The target was the bacterial N-acyltransferase YncA.

Target sequence: MKLRQYQSKDCGGMSELFYDTVHTVNRRDYTEEQICAWADGHVDPDVWNRSFLEHFTVIAEDNGTLVGFGDMAKDGYLDRLYVHRDHQGKGIGRALCDCMEQWYREKGMAGDRDGSPHEVTSDTATSHRAMPHRVTTHASITARPFFEQRGYRVVKEQQVERSGQMLTNYVMVKDL

Starting binder: SNSGLLFTQELIEDPAPEVREEMIRRAREGDEEIGIFAIPQQALALERGDEALAELLQEVIETYNAA

Backbone model:
Amino acid sequence: MKLRQYQSKDCGGMSELFYDTVHTVNRRDYTEEQICAWADGHVDPDVWNRSFLEHFTVIAEDNGTLVGFGDMAKDGYLDRLYVHRDHQGKGIGRALCDCMEQWYREKGMAGDRDGSPHEVTSDTATSHRAMPHRVTTHASITARPFFEQRGYRVVKEQQVERSGQMLTNYVMVKDL
Amino acid sequence: SNSGLLFTQELIEDPAPEVREEMIRRAREGDEEIGIFAIPQQALALERGDEALAELLQEVIETYNAA
């Protein structure tokens, strides 16, 4: 299994992986109606391509075949994490998250080294010298145990509406 | 581990020839830390316009992926 950054040519394969993973792996925790509302087969490729290019997006390949991906926004929101159904339990999700978390950790360090000024009061200067890097994600029922094992904690359970269906997910956080 | 020291911000921003050689050597050996550290550092190098470092890290990543 090998990792690399996203390129726009990957978008179609990622859309297929997303659809296949939701319709197989996530079926154990969601109804058929919920699954079809979540992944209806009609991803807008321009919207997805733009979001992947704006995010830090990592691809996992096995012998040239796309087997997983994840992306993280600049503010530390872990947006997507999908691993092919036939490659579960092989450390692919761990490797993707290690990479995304490392990127966000290093991004904060790079900004500190640039010395960008920001307002600091004398009574808070020492407590703000290294703001904790907090990663947030909205984990599916299926993904929640994976994120708990990585040290994320649930801060909120929520229902999201998609095409007339209500889907449970969990707002989870990790301080890096 | 000493492996993590290879990718410190100081070493990556101005890599000595020995550091460059060590990155390639570890990539060729399939060292997992190369995959975890090289990709984030490449993304950061591209963001700040450090094309020379981004090109080096592309070679490192491609060497790792070919191993």
């Amino acid at each position: 299994m090998k990792l690399r950054q996203y390129q726009s040519k990957d978008c179609g394969g990622m859309s297929e992986l997303f659809y296949d993973t939701v319709h197989t792996v996530n079926r154990r925790d969601y109804t058929e109606e919920q699954i079809c509302a979540w992944a209806d087969g009609h991803v807008d490729p321009d919207v997805w391509n733009r979001s992947f290019l704006e995010h830090f997006t990592v691809i996992a390949e096995d012998n040239g075949t796309l087997v997983g991906f994840g992306d993280m926004a600049k503010d530390g929101y872990l947006d997507r994490l999908y691993v092919h159904r036939d490659h579960q339990g092989k450390g692919i999700g761990r490797a993707l998250c290690d990479c995304m978390e490392q990127w966000y950790r290093e991004k904060g360090m790079a900004g500190d080294r640039d010395g960008s000024p920001h307002e600091v009061t004398s009574d808070t200067a020492t407590s703000h010298r290294a703001m904790p890097h907090r990663v947030t994600t909205h984990a599916s029922i299926t993904a929640r145990p994976f994120f708990e094992q990585r040290g994320y904690r649930v801060v909120k359970e929520q229902q999201v509406e998609r095409s007339g269906q209500m889907l449970t997910n969990y707002v989870m956080v990790k301080d890096l | 581990s000493n492996s993590g020291l290879l990718f410190t911000q100081e070493l990556i921003e101005d890599p000595a020839p020995e550091v460059r050689e060590e990155m390639i050597r570890r990539a060729r050996e399939g060292d997992e830390e190369i995959g975890i550290f090289a990709i984030p550092q490449q993304a950061l190098a591209l963001e700040r316009g450090d094309e020379a470092l981004a090109e080096l890290l592309q070679e490192v990543i491609e060497t790792y992926n070919a191993a």

Every structure and effect reported here came from a computed prediction of the interface, with nothing measured.

The first mutant changed Ala43 to Asn in the binder's second helix, where alanine rested against the target's Phe56. It was worth a look because it didn't move predicted binding. Asparagine kept that contact, leaned on target Trp103 and hydrogen-bonded to both Trp103 and Gln5. The new bonds may only have repaid the cost of taking an amide out of water. Ala43 stayed.

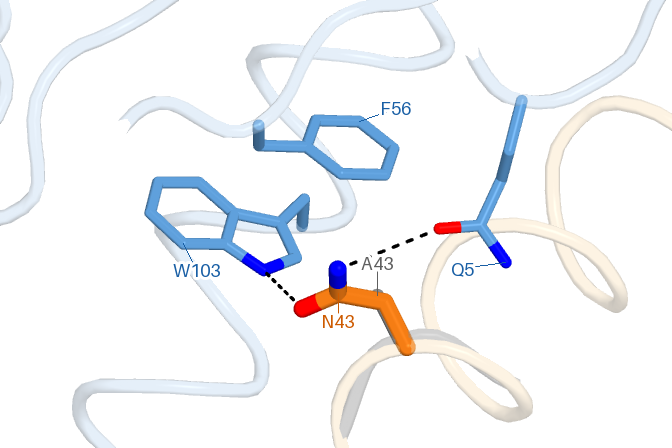
Ala43 to Asn, with the old side chain in gray, the new one in orange, and target Gln5, Phe56 and Trp103 in blue. The close-ups each come from a single predicted structure, whose polar contacts are dashed; the text goes by what most predictions agree on, which may be fewer bonds.

Ile39 to Met, in the same helix, replaced a side chain nestled among target Leu3, Arg4, Gln5, Phe56 and Cys99. When assessed, this binder was predicted to underperform the start by a wide margin. Methionine kept all those neighbors and reached target Val58, while binder Asn65 gained a backbone hydrogen bond to target Lys2. The contacts didn't explain the loss, though a flexible chain may have cost more to hold in place than branched isoleucine.

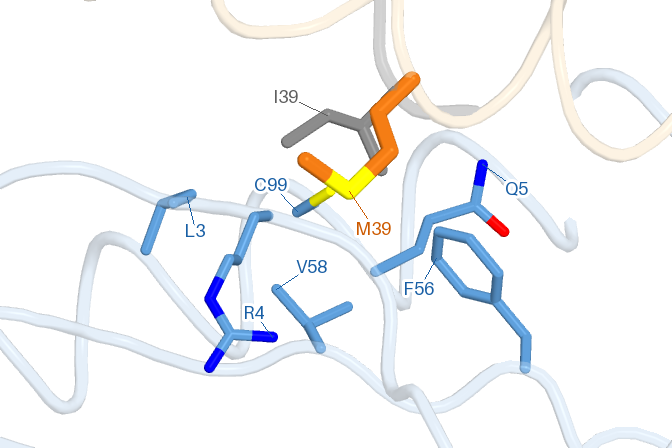
Ile39 to Met, with target Leu3, Arg4, Gln5, Phe56, Val58 and Cys99.

Ile39 to Tyr put an aromatic ring into the same patch. The modelled complex bound far less tightly than the starting one. Tyrosine lay along target Leu3, Arg4 and Gln5 and hydrogen-bonded to the Leu3 backbone, but gave up Phe56 and Cys99. Binder Asn65 also lost its hold on target Lys2 and Leu3, suggesting that the ring was too bulky to sit where isoleucine had.

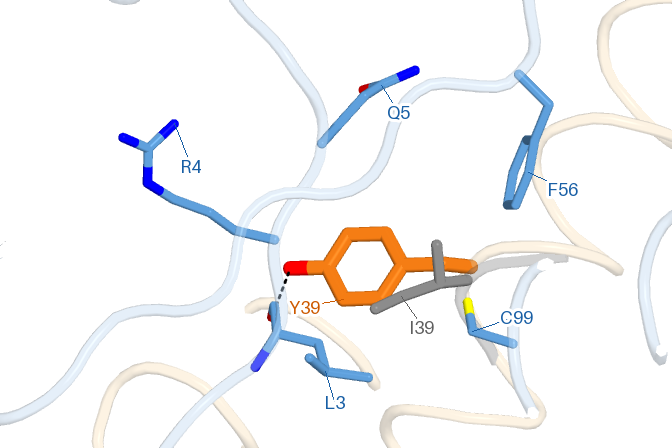
Ile39 to Tyr, with target Leu3, Arg4, Gln5, Phe56 and Cys99.

Further along the second helix, Leu46 to Gln replaced a residue that only grazed target Gln5. With this mutation, binding was expected to increase over the start. The two glutamines formed a hydrogen bond, so an amide probably suited this polar neighbor better than a hydrocarbon did. This mutant became the working design.

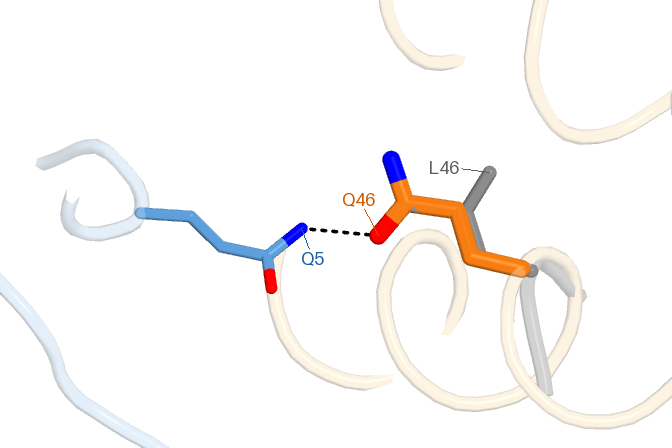
Leu46 to Gln, beside target Gln5.

Ala43 to Phe enlarged the small side chain facing target Phe56. It deserved attention because it impaired predicted binding. The ring touched target Gln5, His55, Phe56 and Trp103, but the salt bridge from binder Glu47 to target Lys107 disappeared. Making room for the ring may have disturbed the next turn of the helix.

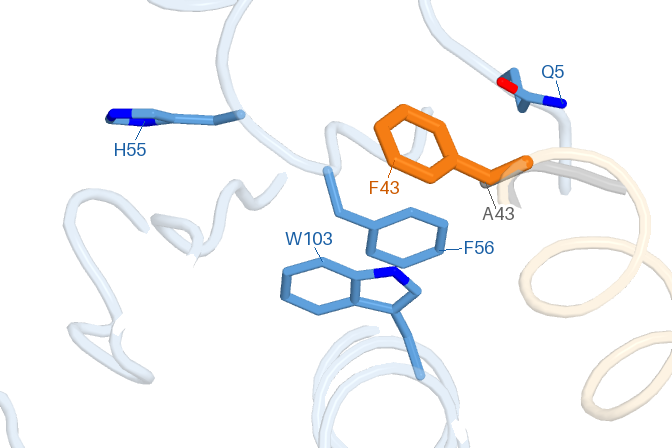
Ala43 to Phe, with target Gln5, His55, Phe56 and Trp103.

Glu47 to Trp removed a second-helix carboxylate that paired with target Lys74 and Lys107. On assessment, the binder fell short of the working design in predicted binding. Tryptophan lay against target Lys107, Ser116 and His118. Elsewhere, binder Glu32 lost its salt bridge to target Arg94, and binder Gln41 its hydrogen bond to target Glu106. The added packing apparently could not replace the polar interactions.

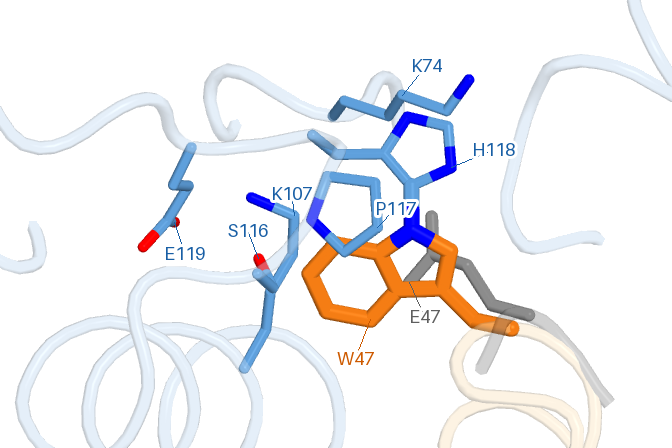
Glu47 to Trp, with target Lys74, Lys107 and Ser116 through Glu119.

Glu47 to Tyr traded the same lysine pairings for a smaller aromatic. This complex was computed to bind much less tightly than the working design. Tyrosine hardly reached target Lys74, and target Gln5 lost its hydrogen bond with binder Gln46 while gaining contact with binder Ile39. Both aromatic mutants pointed to the value of a negative charge here, and Glu47 was kept.

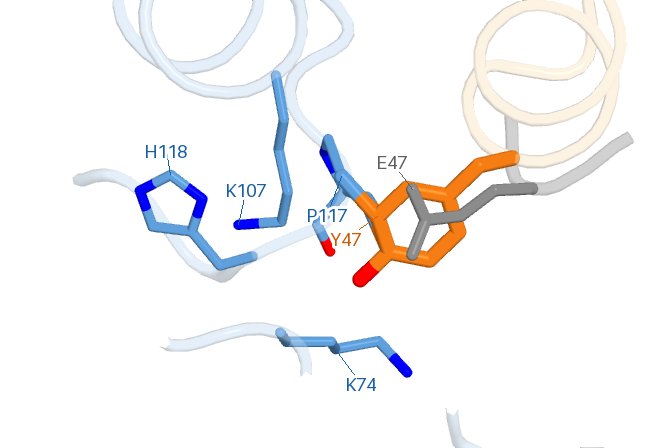
Glu47 to Tyr, with target Lys74, Lys107, Pro117 and His118.

Pro40 to Val altered a second-helix residue seated against target Phe56, Cys99, Gln102 and Trp103. Once valine was in place, binding was expected to rise above that of the working design. It kept those contacts except Phe56. Target Cys99 now met binder Ile36 instead of Ile39, binder Glu47 gained a hydrogen bond to target Trp103, and binder Gln41 lost its bond to target Glu106. Restoring the backbone NH that proline lacks may have let the helix settle more comfortably. Val40 was carried forward with Gln46.

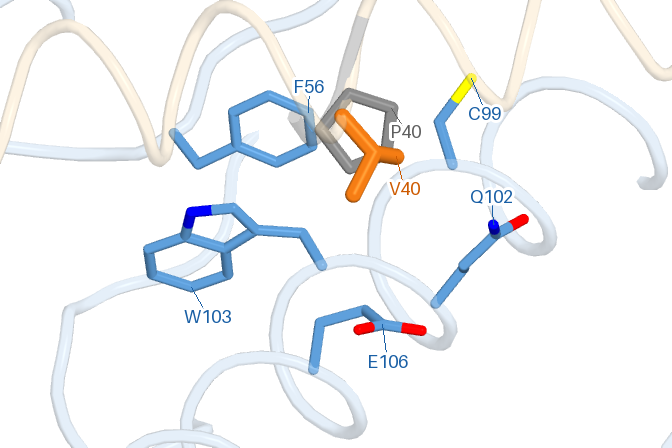
Pro40 to Val, with target Phe56, Cys99, Gln102, Trp103 and Glu106.

Gln42 to Glu put a charge on a second-helix residue that hydrogen-bonded to target Gln5. The point of interest was that predicted binding stayed about the same. Glutamate also bonded to Gln5, presumably because either side chain could offer an oxygen to the target's amide. The mutation was not kept.

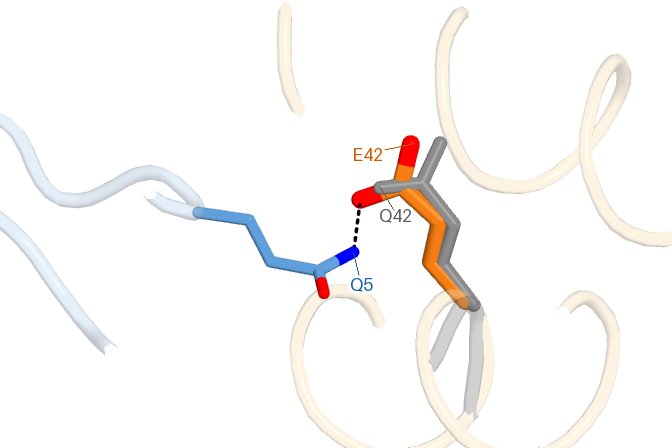
Gln42 to Glu, beside target Gln5.

Leu44 to Phe changed the second-helix residue lying across target Trp103, Glu106 and Lys107. When evaluated, the binder was predicted to perform like the working design. Phenylalanine covered the same residues, although binder Glu47 lost its links to target Trp103 and Lys107. The larger nonpolar surface may have offset that loss. Leu44 remained.

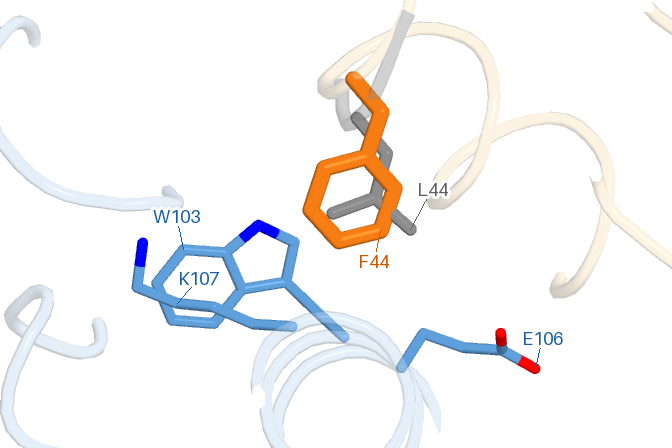
Leu44 to Phe, with target Trp103, Glu106 and Lys107.

Gln41 to Asn shortened a second-helix side chain that by now only brushed target Glu106. The modelled complex bound about as tightly as the working design. Asparagine made no lasting contact with the target, and there had probably been little to lose. Gln41 stayed.

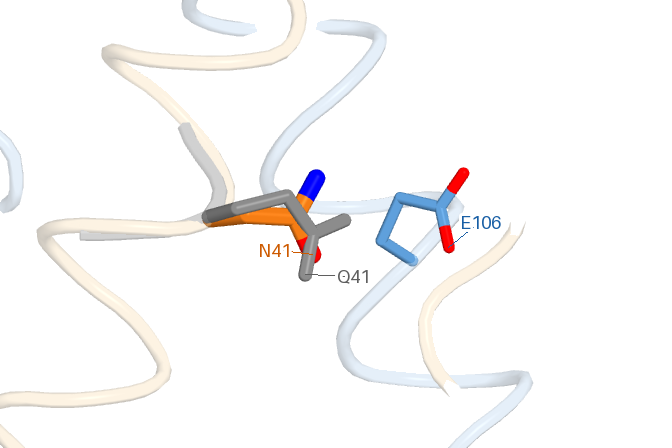
Gln41 to Asn, with target Glu106.

Val40 to Ile added one carbon to the binder residue fitted against target Cys99, Gln102 and Trp103. With that addition, binding was expected to drop sharply relative to the working design. Isoleucine touched target Gln102, Trp103 and Glu106 but left Cys99, and salt bridges from binder Glu10 and Glu32 to target Arg113 and Arg94, respectively, were lost. The site seemed to have room for proline or valine, while a longer branch may have nudged the binder out of position.

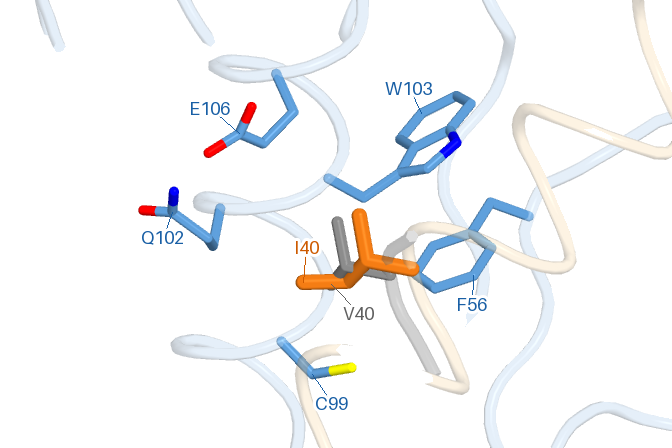
Val40 to Ile, with target Phe56, Cys99, Gln102, Trp103 and Glu106.

Gly35 to Val added a side chain at a second-helix position with no consistent target contact. It was worth a look because it improved predicted binding. Valine only skimmed target Leu3, which hardly accounted for the gain. Replacing flexible glycine may have steadied the helix, perhaps with a little help from the nonpolar contact. Val35 joined the working design.

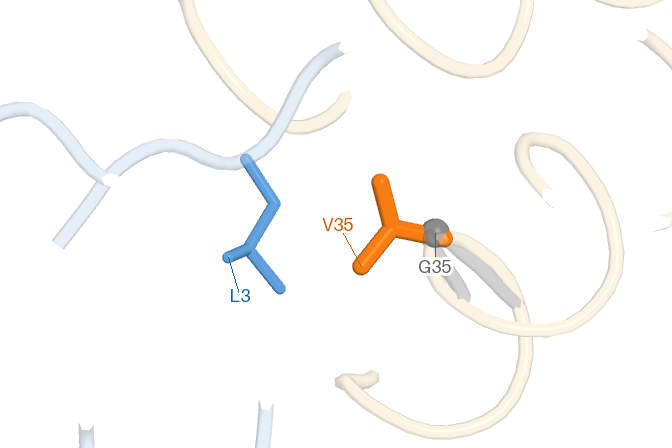
Gly35 to Val, with target Leu3.

In the binder's third helix, Asn65 to Arg replaced a residue that rested on target Lys2 and hydrogen-bonded to the backbone of target Leu3. Assessed against the working design, this binder fell far behind in predicted binding. It docked differently, with arginine forming a salt bridge to target Glu106 and touching target Met109. The short amide had probably helped fix the original placement by reaching the edge of the target's strand.

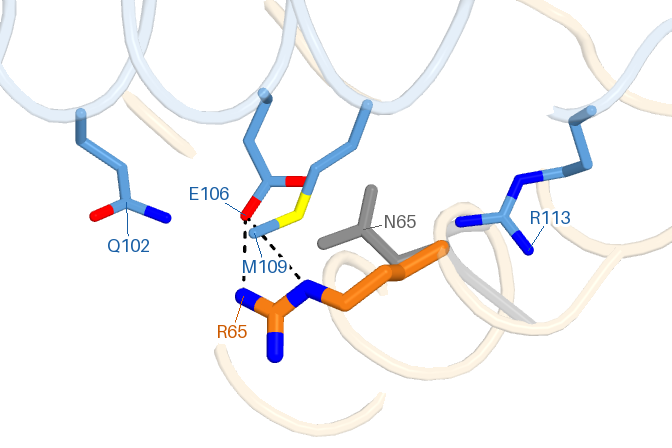
Asn65 to Arg, with the old binder overlaid on the new pose and target Gln102, Glu106, Met109 and Arg113 drawn.

Back in the second helix, Phe37 to Lys swapped out a ring that made only glancing contact with target Gln102. The complex was predicted to hold together about as tightly as the working design. Lysine settled against Gln102, but the tolerance of such different side chains suggested a peripheral position. Phe37 was retained.

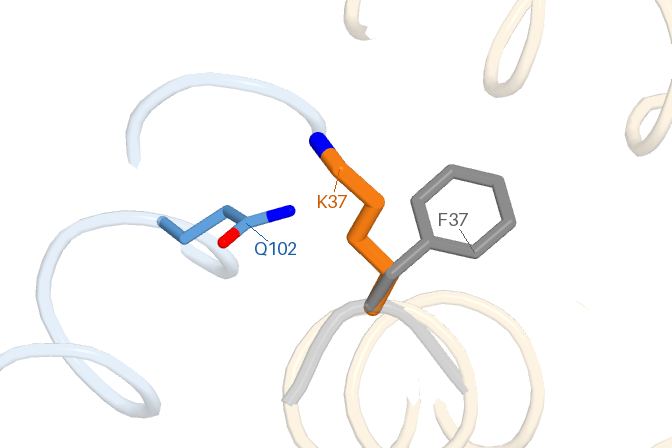
Phe37 to Lys, beside target Gln102.

Next door, Ile36 to Lys placed a positive charge where isoleucine had met target Asp98 and Cys99. For this mutant, binding was expected to stay level with the working design. Lysine kept both contacts, reached target Ala95 and formed a salt bridge with Asp98. Among several other shifts, binder Glu32 lost both its bridge to target Arg94 and its unfavorable closeness to Asp98. Gains and losses plausibly cancelled, and Ile36 stayed.

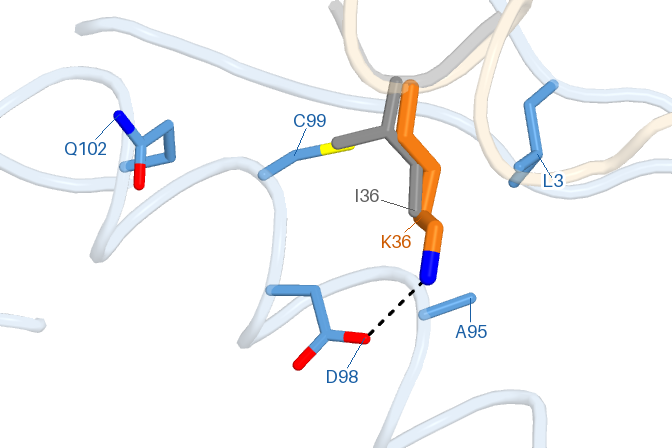
Ile36 to Lys, with target Leu3, Ala95, Asp98, Cys99 and Gln102.

Ala43 to Gly removed the binder methyl group that sat against target Phe56. It was informative because predicted binding hardly changed. Glycine made only faint contact with target Gln5, Phe56 and Trp103. Binder Ile39 picked up target Val58 and binder Glu47 leaned on Trp103, while binder Val40 lost touch with target Glu106. The methyl seemed dispensable, perhaps because its neighbors adjusted, and the working design was left unchanged.

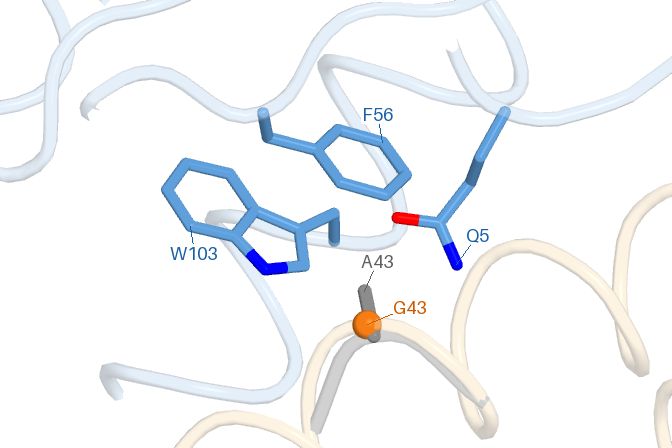
Ala43 to Gly, with target Gln5, Phe56 and Trp103.

The best design overall combined Leu46 to Gln, Pro40 to Val and Gly35 to Val. It was predicted to bind far better than the start, and its interface was modelled with confidence.

Final binder: SNSGLLFTQELIEDPAPEVREEMIRRAREGDEEIVIFAIVQQALAQERGDEALAELLQEVIETYNAA

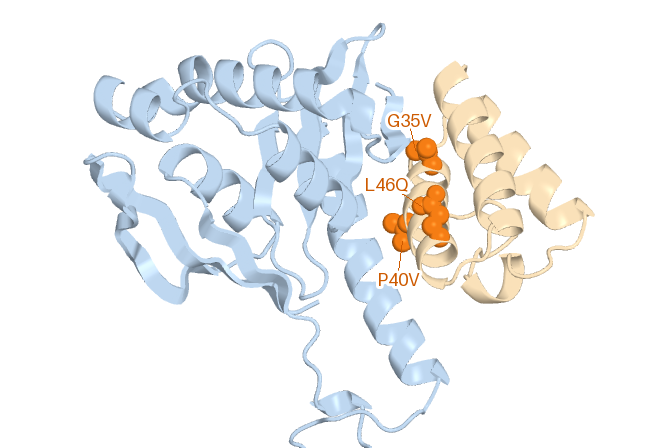
The final complex, with the target in pale blue, the binder in pale orange and the side chains changed from the start as orange spheres.

For this face of YncA, the predictions favored a binder helix with closely sized nonpolar residues at its center. That meant Ile39 against target Leu3, Arg4 and Phe56, and Val40 against target Cys99, Gln102, Trp103 and Glu106. Binder position 44 accepted leucine or phenylalanine, position 43 did best with something small (glycine, alanine or asparagine), and position 35 preferred valine to glycine.

Around that center, the predictions favored matched polar partners: binder Gln46 and either Gln42 or Glu42 for target Gln5, binder Glu47 for target Lys107 and Trp103, and binder Asn65 for the backbone of target Leu3. Binder positions 36, 37 and 41 each tolerated the one alternative tried. The binder substitutions to avoid were methionine or tyrosine at 39, isoleucine at 40, phenylalanine at 43, tryptophan or tyrosine at 47, and arginine at 65. Several of these added contacts and still lowered predicted binding, so a side chain's fit appeared to matter more than how much of the target it touched.